# Mutating a minibinder against a CoA-binding domain-containing protein

The binder covered a patch of loops and short helical stretches on a CoA-binding domain-containing protein from Mucoromycota. Prolines, glycines and hydrophobic side chains made up much of this surface, with charged residues at its edges. All structures and binding effects described here are computed predictions, not measurements.

Target sequence: MKTRARTANLIKEFFSSSHYAVVGASNNPTKYGNKVLKWYISNNRPVTPINPNERLIEGLECVPNLSSLISNLNHADVSVSVITPPKITKTILEEAKKLGIKKVWLQPGAEDTECQDFANQAGIDLLSGGPCVLVDGPRL

Starting binder, 69 residues: QEEEESEEEEEERAYRYFLEELYIYVMMLIEIYEEDEEMTVAELAASIRREVAYLRARFFAALAAIRQQ

Here is the predicted structure of the unmutated complex.
Amino acid sequence: MKTRARTANLIKEFFSSSHYAVVGASNNPTKYGNKVLKWYISNNRPVTPINPNERLIEGLECVPNLSSLISNLNHADVSVSVITPPKITKTILEEAKKLGIKKVWLQPGAEDTECQDFANQAGIDLLSGGPCVLVDGPRL
Amino acid sequence: QEEEESEEEEEERAYRYFLEELYIYVMMLIEIYEEDEEMTVAELAASIRREVAYLRARFFAALAAIRQQ
């Protein structure tokens, strides 16, 4: 099945990075922004929570945006999970394009057609439209 | 032997995974709806329908795979 093999290859490429980020990360353990962040921690993936309003989440220092994240990193070696409303997701994709970040995974609910169209035009290797890191992410 | 699974037992496990996935997806969609001041109930309902259709398709593909063994 080409579509399932293609999704599996995209997931494999997503997890080839040395650094990860969670946009929409939260201190609230009932929120999926917290659960996704904890998934990265428990699977030993170096991860930074992206949140402009918090200093620490799960003992990790936050940065306010993707620009701050990659000031000391290779943008091609960063993969980003996004759990935000679609209007916010669109601004995150615009930022990713400017920074050359190509590996982005939109969690269920974070996407709409406008986000998908933008990412396609921007050349972003987008995981969206069904796959979820909590379900489909490789585990240790 | 308790380690031996019948086809029916594999199908029941696949169904339980489908239900667990459905819960996760729906709860994520509701959380996003609650955080988005501009999202309507109609838009939430449409999103739920899309994800349910996706998960149903994955479930029936899993059933077909079990039955092809």

The binder's first helix lay across the patch, from target Val135 past Pro108 to Tyr32 and Lys31. The following loop reached target Pro85 to Lys87, and the second helix passed target Gly130 and Asp136.

## The first helix and the central patch

Trial 1 changed first-helix residues Ile24 to His and Glu31 to Asp. Ile24 had grazed target Tyr32 and Val135, while Glu31 lay against target Lys31 and Tyr32 and hydrogen-bonded to the latter's backbone. Under these mutations, predicted affinity went down. Asp31 kept those contacts and His24 added a hydrogen bond to target Tyr32, but binder Arg58 lost its salt bridge to target Asp136. Placing a polar ring beside hydrophobic target Leu134 and Val135 may have been costly.

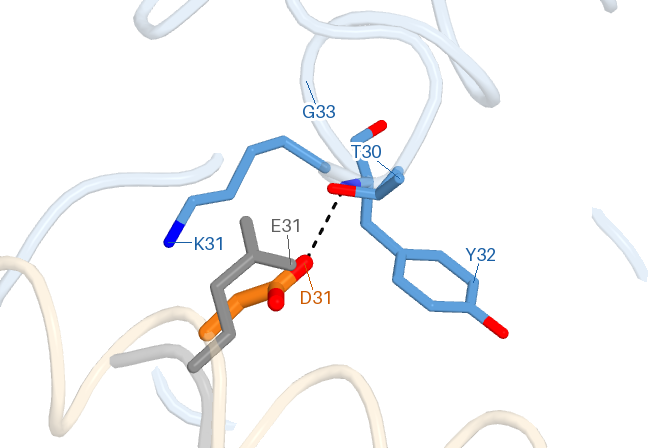
Binder Glu31 to Asp beside target Lys31 and Tyr32, with the old side chain gray, the new one orange and target residues blue. Dashes in these pictures mark polar contacts in a single prediction; some don't hold up in repeat predictions, and the text doesn't count them.

Trial 2 combined Glu21 to Arg, Leu29 to Val and Ile32 to Val in the first helix. Glu21 had rested on target Val135, Leu29 had brushed Pro108 and Gly109, and Ile32 had covered Ile83, Thr84, Pro85 and Gly109. The set was predicted to be roughly affinity-neutral and was not kept. The pose shifted, leaving both valines on target Gly109. New contacts, from Arg21 to target Pro131 and from binder Tyr17 to target Val135 and Asp136, may have offset the lost packing.

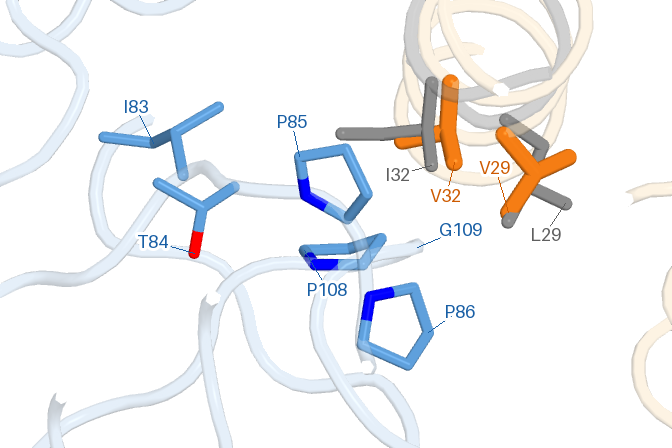
Binder Ile32 to Val and Leu29 to Val, with target Ile83 to Pro86, Pro108 and Gly109.

Trial 3 made Ile24 to His, Leu29 to His and Glu51 to Met. The first two positions had touched the target only lightly, and Glu51, in the second helix, sat near the like charge of target Glu111. Computed affinity turned out far lower. No reliable binding pose emerged, possibly because two polar rings now faced a largely nonpolar surface.

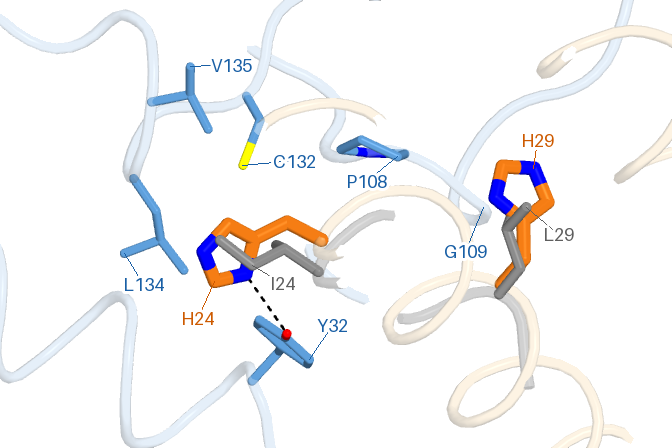
Binder Ile24 to His and Leu29 to His, with target Tyr32, Pro108, Gly109, Leu134 and Val135.

Trial 4 introduced Met28 to Asp, Asp36 to His and Ala61 to Lys. Met28 had nestled among target Tyr32, Gln107, Pro108 and Cys132. Loop residue Asp36 had met target Pro85, and second-helix Ala61 had skimmed target Arg4. These mutations weakened predicted binding greatly. The binder could not be placed with confidence, and the cost of burying a carboxylate at position 28 was one plausible cause.

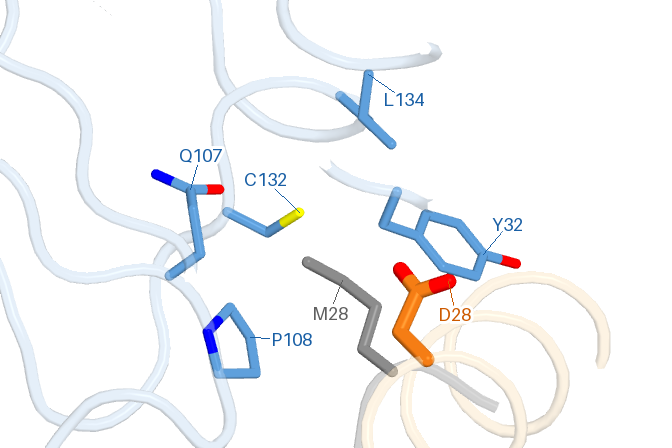
Binder Met28 to Asp, laid onto the earlier design's pose, with target Tyr32, Gln107, Pro108 and Cys132.

Trial 5 paired Tyr25 to Trp with Glu51 to Phe, the latter near target Glu111. First-helix Tyr25 had lain on target Pro108, Gly130 and Cys132, hydrogen-bonding to the backbone of the last two. The modelled hold on the target became looser. Trp25 still covered Pro108 and Gly130 but made neither hydrogen bond, and Phe51 found no lasting partner. The tyrosine hydroxyl therefore seemed useful for engaging exposed backbone.

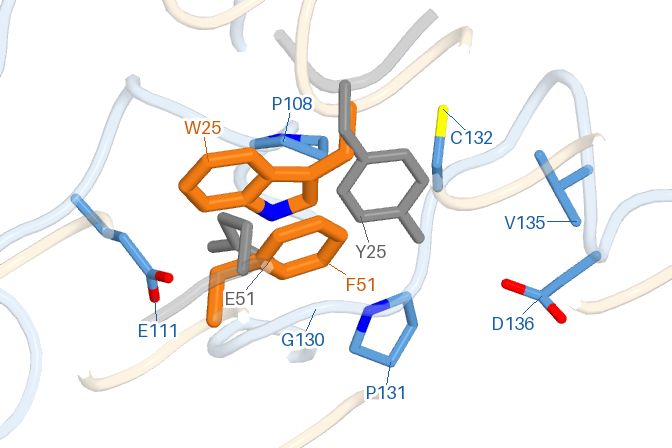
Binder Tyr25 to Trp and Glu51 to Phe, with target Pro108, Glu111, Gly130 and Cys132.

## The lysine edges and the connecting loop

Trial 6 changed Leu29 to Tyr, Glu31 to Tyr and Glu51 to His. These residues had sat by target Pro108 and Gly109, Lys31 and Tyr32, and Glu111, respectively. Relative to the running best, the variant was expected to bind far worse. Its position on the target was uncertain. The tyrosines may have crowded the helix face, and one replaced an acid next to a target lysine.

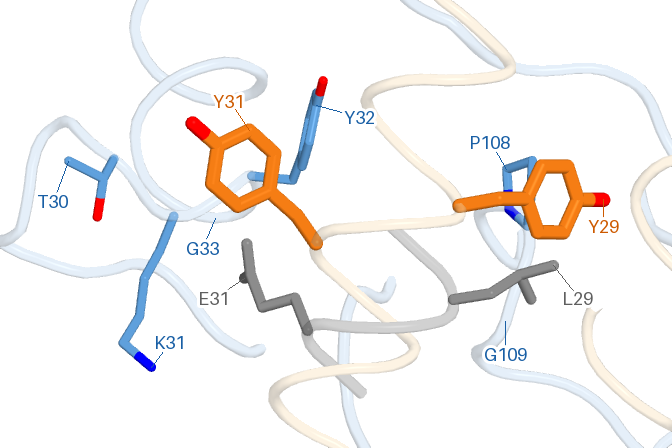
Binder Glu31 to Tyr and Leu29 to Tyr, with target Lys31, Tyr32, Pro108 and Gly109.

Trial 7 combined Glu35 to Tyr, Glu38 to Phe and Ala61 to Ile. Glu35, late in the first helix, and Glu38, in the loop, had formed salt bridges with target Lys31 and Lys87, while Ala61 lay near target Arg4. Predicted affinity fell sharply. No dependable pose was found, perhaps because aromatic rings could not replace the charge pairing with the lysines.

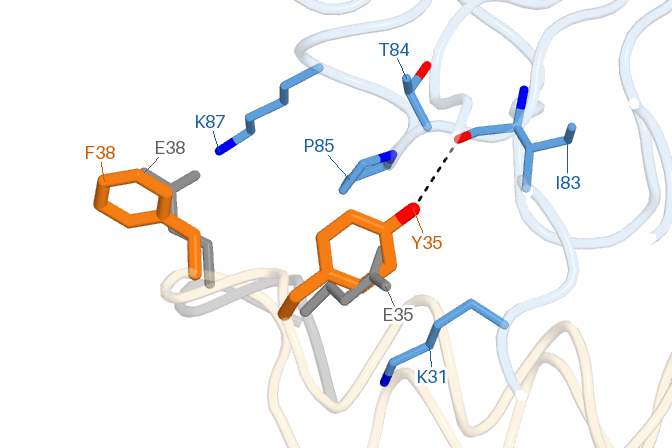
Binder Glu35 to Tyr and Glu38 to Phe, with target Lys31, Pro85 and Lys87.

Trial 8 made Met28 to Tyr, Met39 to Gln and Arg58 to Phe. Met28 had occupied the site between target Tyr32 and Pro108, loop residue Met39 had touched target Pro86, and second-helix Arg58 had paired with target Asp136. The combination was computed to be strongly affinity-reducing. The complex was too uncertain to show contacts, but a rigid ring may have fitted poorly where flexible methionine had sat.

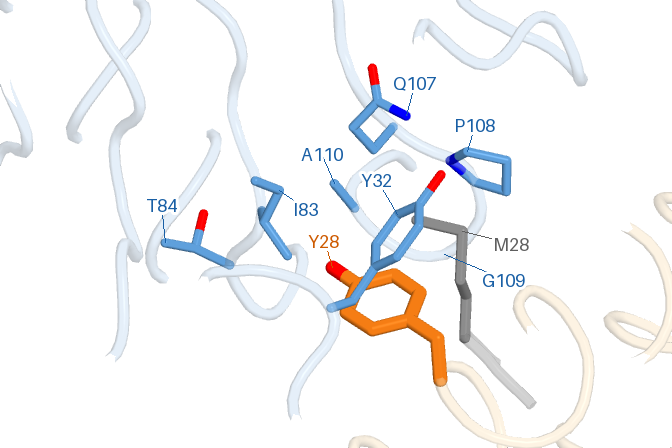
Binder Met28 to Tyr, with target Tyr32, Ile83, Gln107 and Pro108.

## The periphery and the second helix

Trial 9 changed Tyr17 to Glu in the first helix and Ala65 to Arg in the second. Neither original residue had been in steady contact with the target. Predicted affinity turned out far higher, and this design became the running best. Glu17 also stayed clear of the target, while Arg65 approached the like charge of target Arg4. The contacts did not explain the gain, and neither mutation could be credited alone.

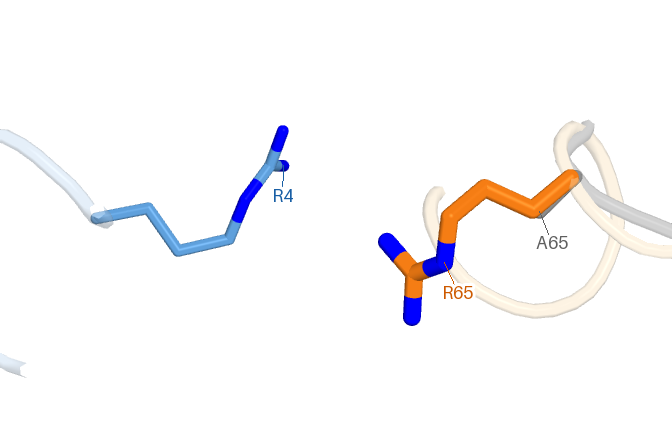
Binder Ala65 to Arg, with target Arg4.

Trial 10 introduced Ile32 to Val, Glu51 to Asp and Arg65 to Gln. Ile32 had spanned target Ile83 to Pro85 and Gly109, while Glu51 and Arg65 lay near target Glu111 and Arg4. The mutations weakened modelled binding substantially. Val32 retained only Gly109, Asp51 grazed target Pro108 and Gly130, and Gln65 had no steady contact. Lost packing may have contributed, but Val32 had been tolerated in trial 2, so the accompanying changes probably mattered.

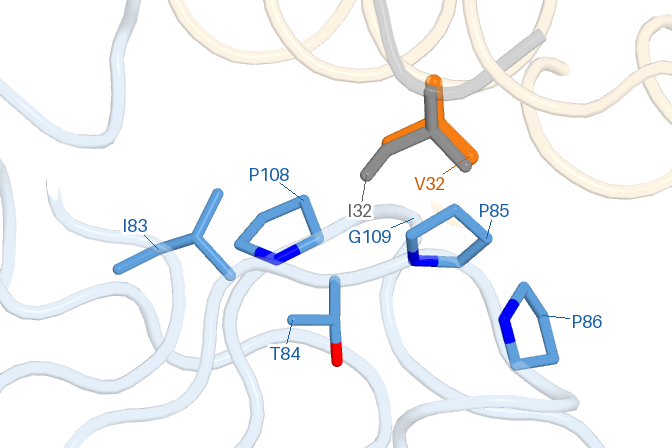
Binder Ile32 to Val, with target Ile83 to Pro86, Pro108 and Gly109.

## Around target Tyr32 and Pro108

Trial 11 combined Ile24 to Trp, Met28 to Phe and Glu35 to Tyr. Ile24 had lightly touched target Tyr32, Leu134 and Val135, Met28 had lain between Tyr32 and Pro108, and Glu35 had paired with target Lys31. The predicted hold became much looser. No convincing pose remained, suggesting that this helix face lacked room for so much aromatic bulk.

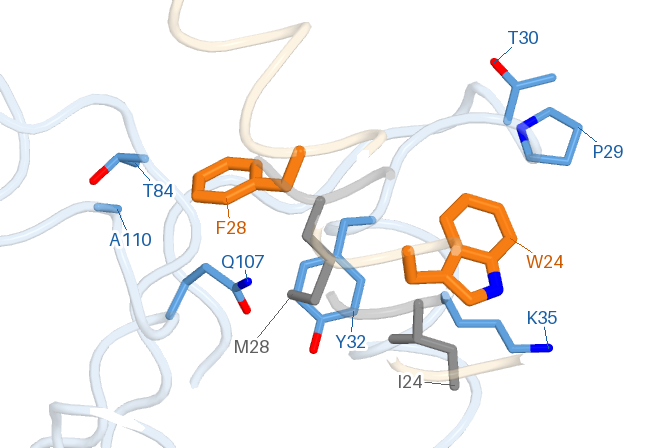
Binder Met28 to Phe and Ile24 to Trp, with target Thr30, Tyr32, Lys35 and Gln107.

Trial 12 made Met28 to Leu, Asp36 to Tyr and Glu38 to Asp. Met28 had filled its site beside target Tyr32, Asp36 had met target Pro85, and Glu38 had paired with target Lys87. Relative to the running best, the variant was expected to bind much worse. Leu28 touched only target Tyr32 and Pro108, and binder Ile32 lost target Ile83 and Thr84. Tyr36 added target Ile88, but Asp38 was apparently too short to keep the salt bridge.

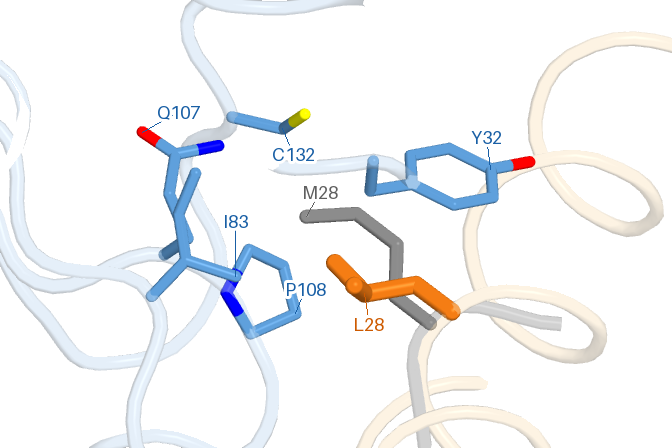
Binder Met28 to Leu, with target Tyr32, Ile83, Gln107, Pro108 and Cys132.

Trial 13 changed Met28 to Ala, Glu38 to Asp and Met39 to Val. Met28 had packed between target Tyr32 and Pro108, Glu38 had bridged to target Lys87, and Met39 by now only skimmed target Pro86. Computed affinity dropped steeply. The binder had no reliable placement, and alanine plausibly left a cavity at the centre of the interface.

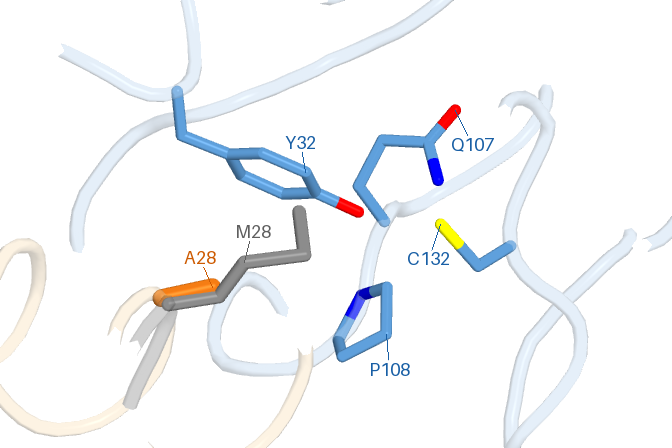
Binder Met28 to Ala, with target Tyr32, Gln107, Pro108 and Cys132.

Trial 14 introduced Ile24 to Tyr, Glu31 to Ile and Glu38 to Tyr. Ile24 had bordered target Tyr32, Leu134 and Val135, and the glutamates had lain against target Lys31 and Lys87. The set was predicted to be strongly affinity-reducing. The pose was again unresolved, perhaps because each lysine lost an acidic neighbour.

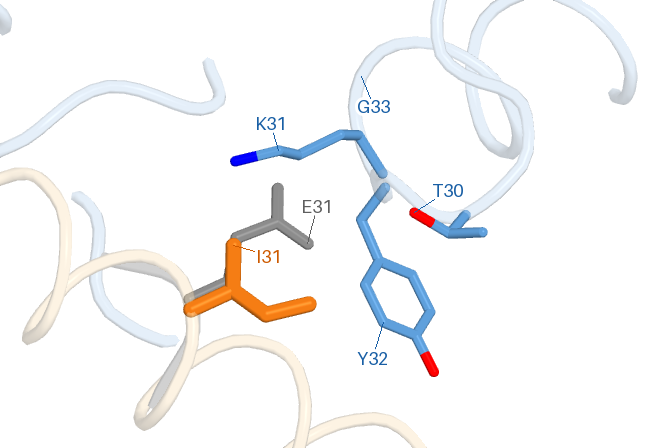
Binder Glu31 to Ile, laid onto the earlier design's pose, with target Thr30 to Gly33.

Trial 15 combined Met27 to Gly, Met28 to Ile and Glu31 to Asp. All three first-helix residues had touched target Tyr32, with Met28 also reaching Gln107, Pro108 and Cys132, and Glu31 reaching Lys31. Predicted affinity turned out higher, making this the running best. Gly27 hardly met the target, while Ile28 fitted against target Tyr32, Ile83 and Pro108. Asp31 kept the backbone hydrogen bond and formed a salt bridge with target Lys31, where binder Glu34 also took over from Glu35.

Smaller side chains may have let the helix seat differently, since binder Ile24 and Ile32 now packed against target Leu134 and Ala110, respectively. Asp31 had not formed that salt bridge in trial 1, so its value probably depended on its neighbours.

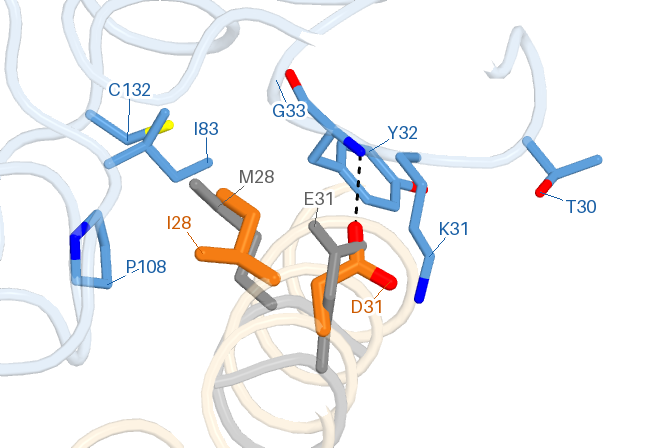
Binder Met28 to Ile and Glu31 to Asp, with target Lys31, Tyr32, Ile83 and Pro108.

## Around target Gly130 and Asp136

Trial 16 changed Tyr54 to Phe and Arg58 to Asn in the second helix. Tyr54 had rested on target Gly130, and Arg58 had paired with target Asp136. The mutations weakened predicted binding. Phe54 kept its contact but the short, neutral Asn58 made no lasting one, so the missing salt bridge was the likelier cause.

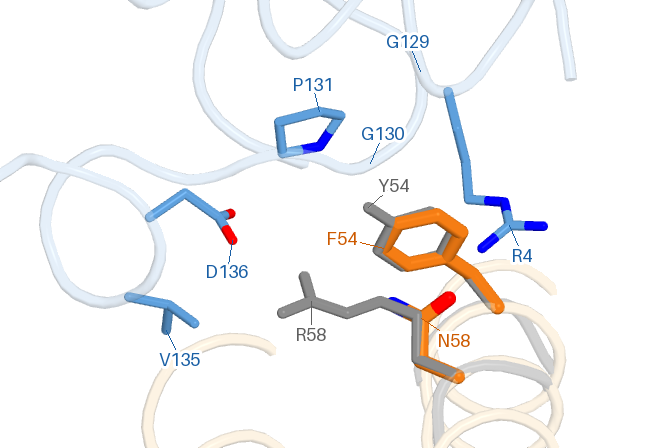
Binder Tyr54 to Phe and Arg58 to Asn, with target Gly130, Pro131, Val135 and Asp136.

## The interface as a whole

The best design came from trial 15 and carried Tyr17 to Glu, Met27 to Gly, Met28 to Ile, Glu31 to Asp and Ala65 to Arg. It was predicted to bind far better than the starting binder, with a confidently modelled interface.

Final binder: QEEEESEEEEEERAYREFLEELYIYVGILIDIYEEDEEMTVAELAASIRREVAYLRARFFAALARIRQQ

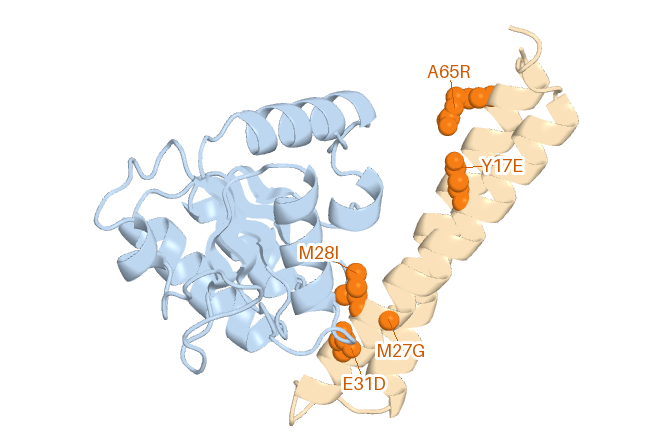
The final complex, with the target pale blue, the binder pale orange and side chains that differ from the start as orange spheres.

The predictions favored an aliphatic core on the first helix: Ile24 against target Tyr32 and Leu134, Ile28 against Tyr32, Ile83 and Pro108, and Ile32 against Thr84, Pro85, Gly109 and Ala110. Beside it, they favored Tyr25 lying on target Pro108 and Cys132 and hydrogen-bonding to the Gly130 backbone. At the edges, they favored complementary charges with enough reach: Asp31 and Glu34 for target Lys31, Glu38 for target Lys87, and Arg58 for target Asp136. Glu17 and Arg65 were favored together, for no evident interface reason.

Designs were disfavored when they placed aromatic rings at binder positions 24, 28, 29, 31, 35 or 38, put Asp, Ala or Leu at 28, or shortened Glu38 or Arg58. Because every trial combined mutations, these preferences for individual positions remained inferences.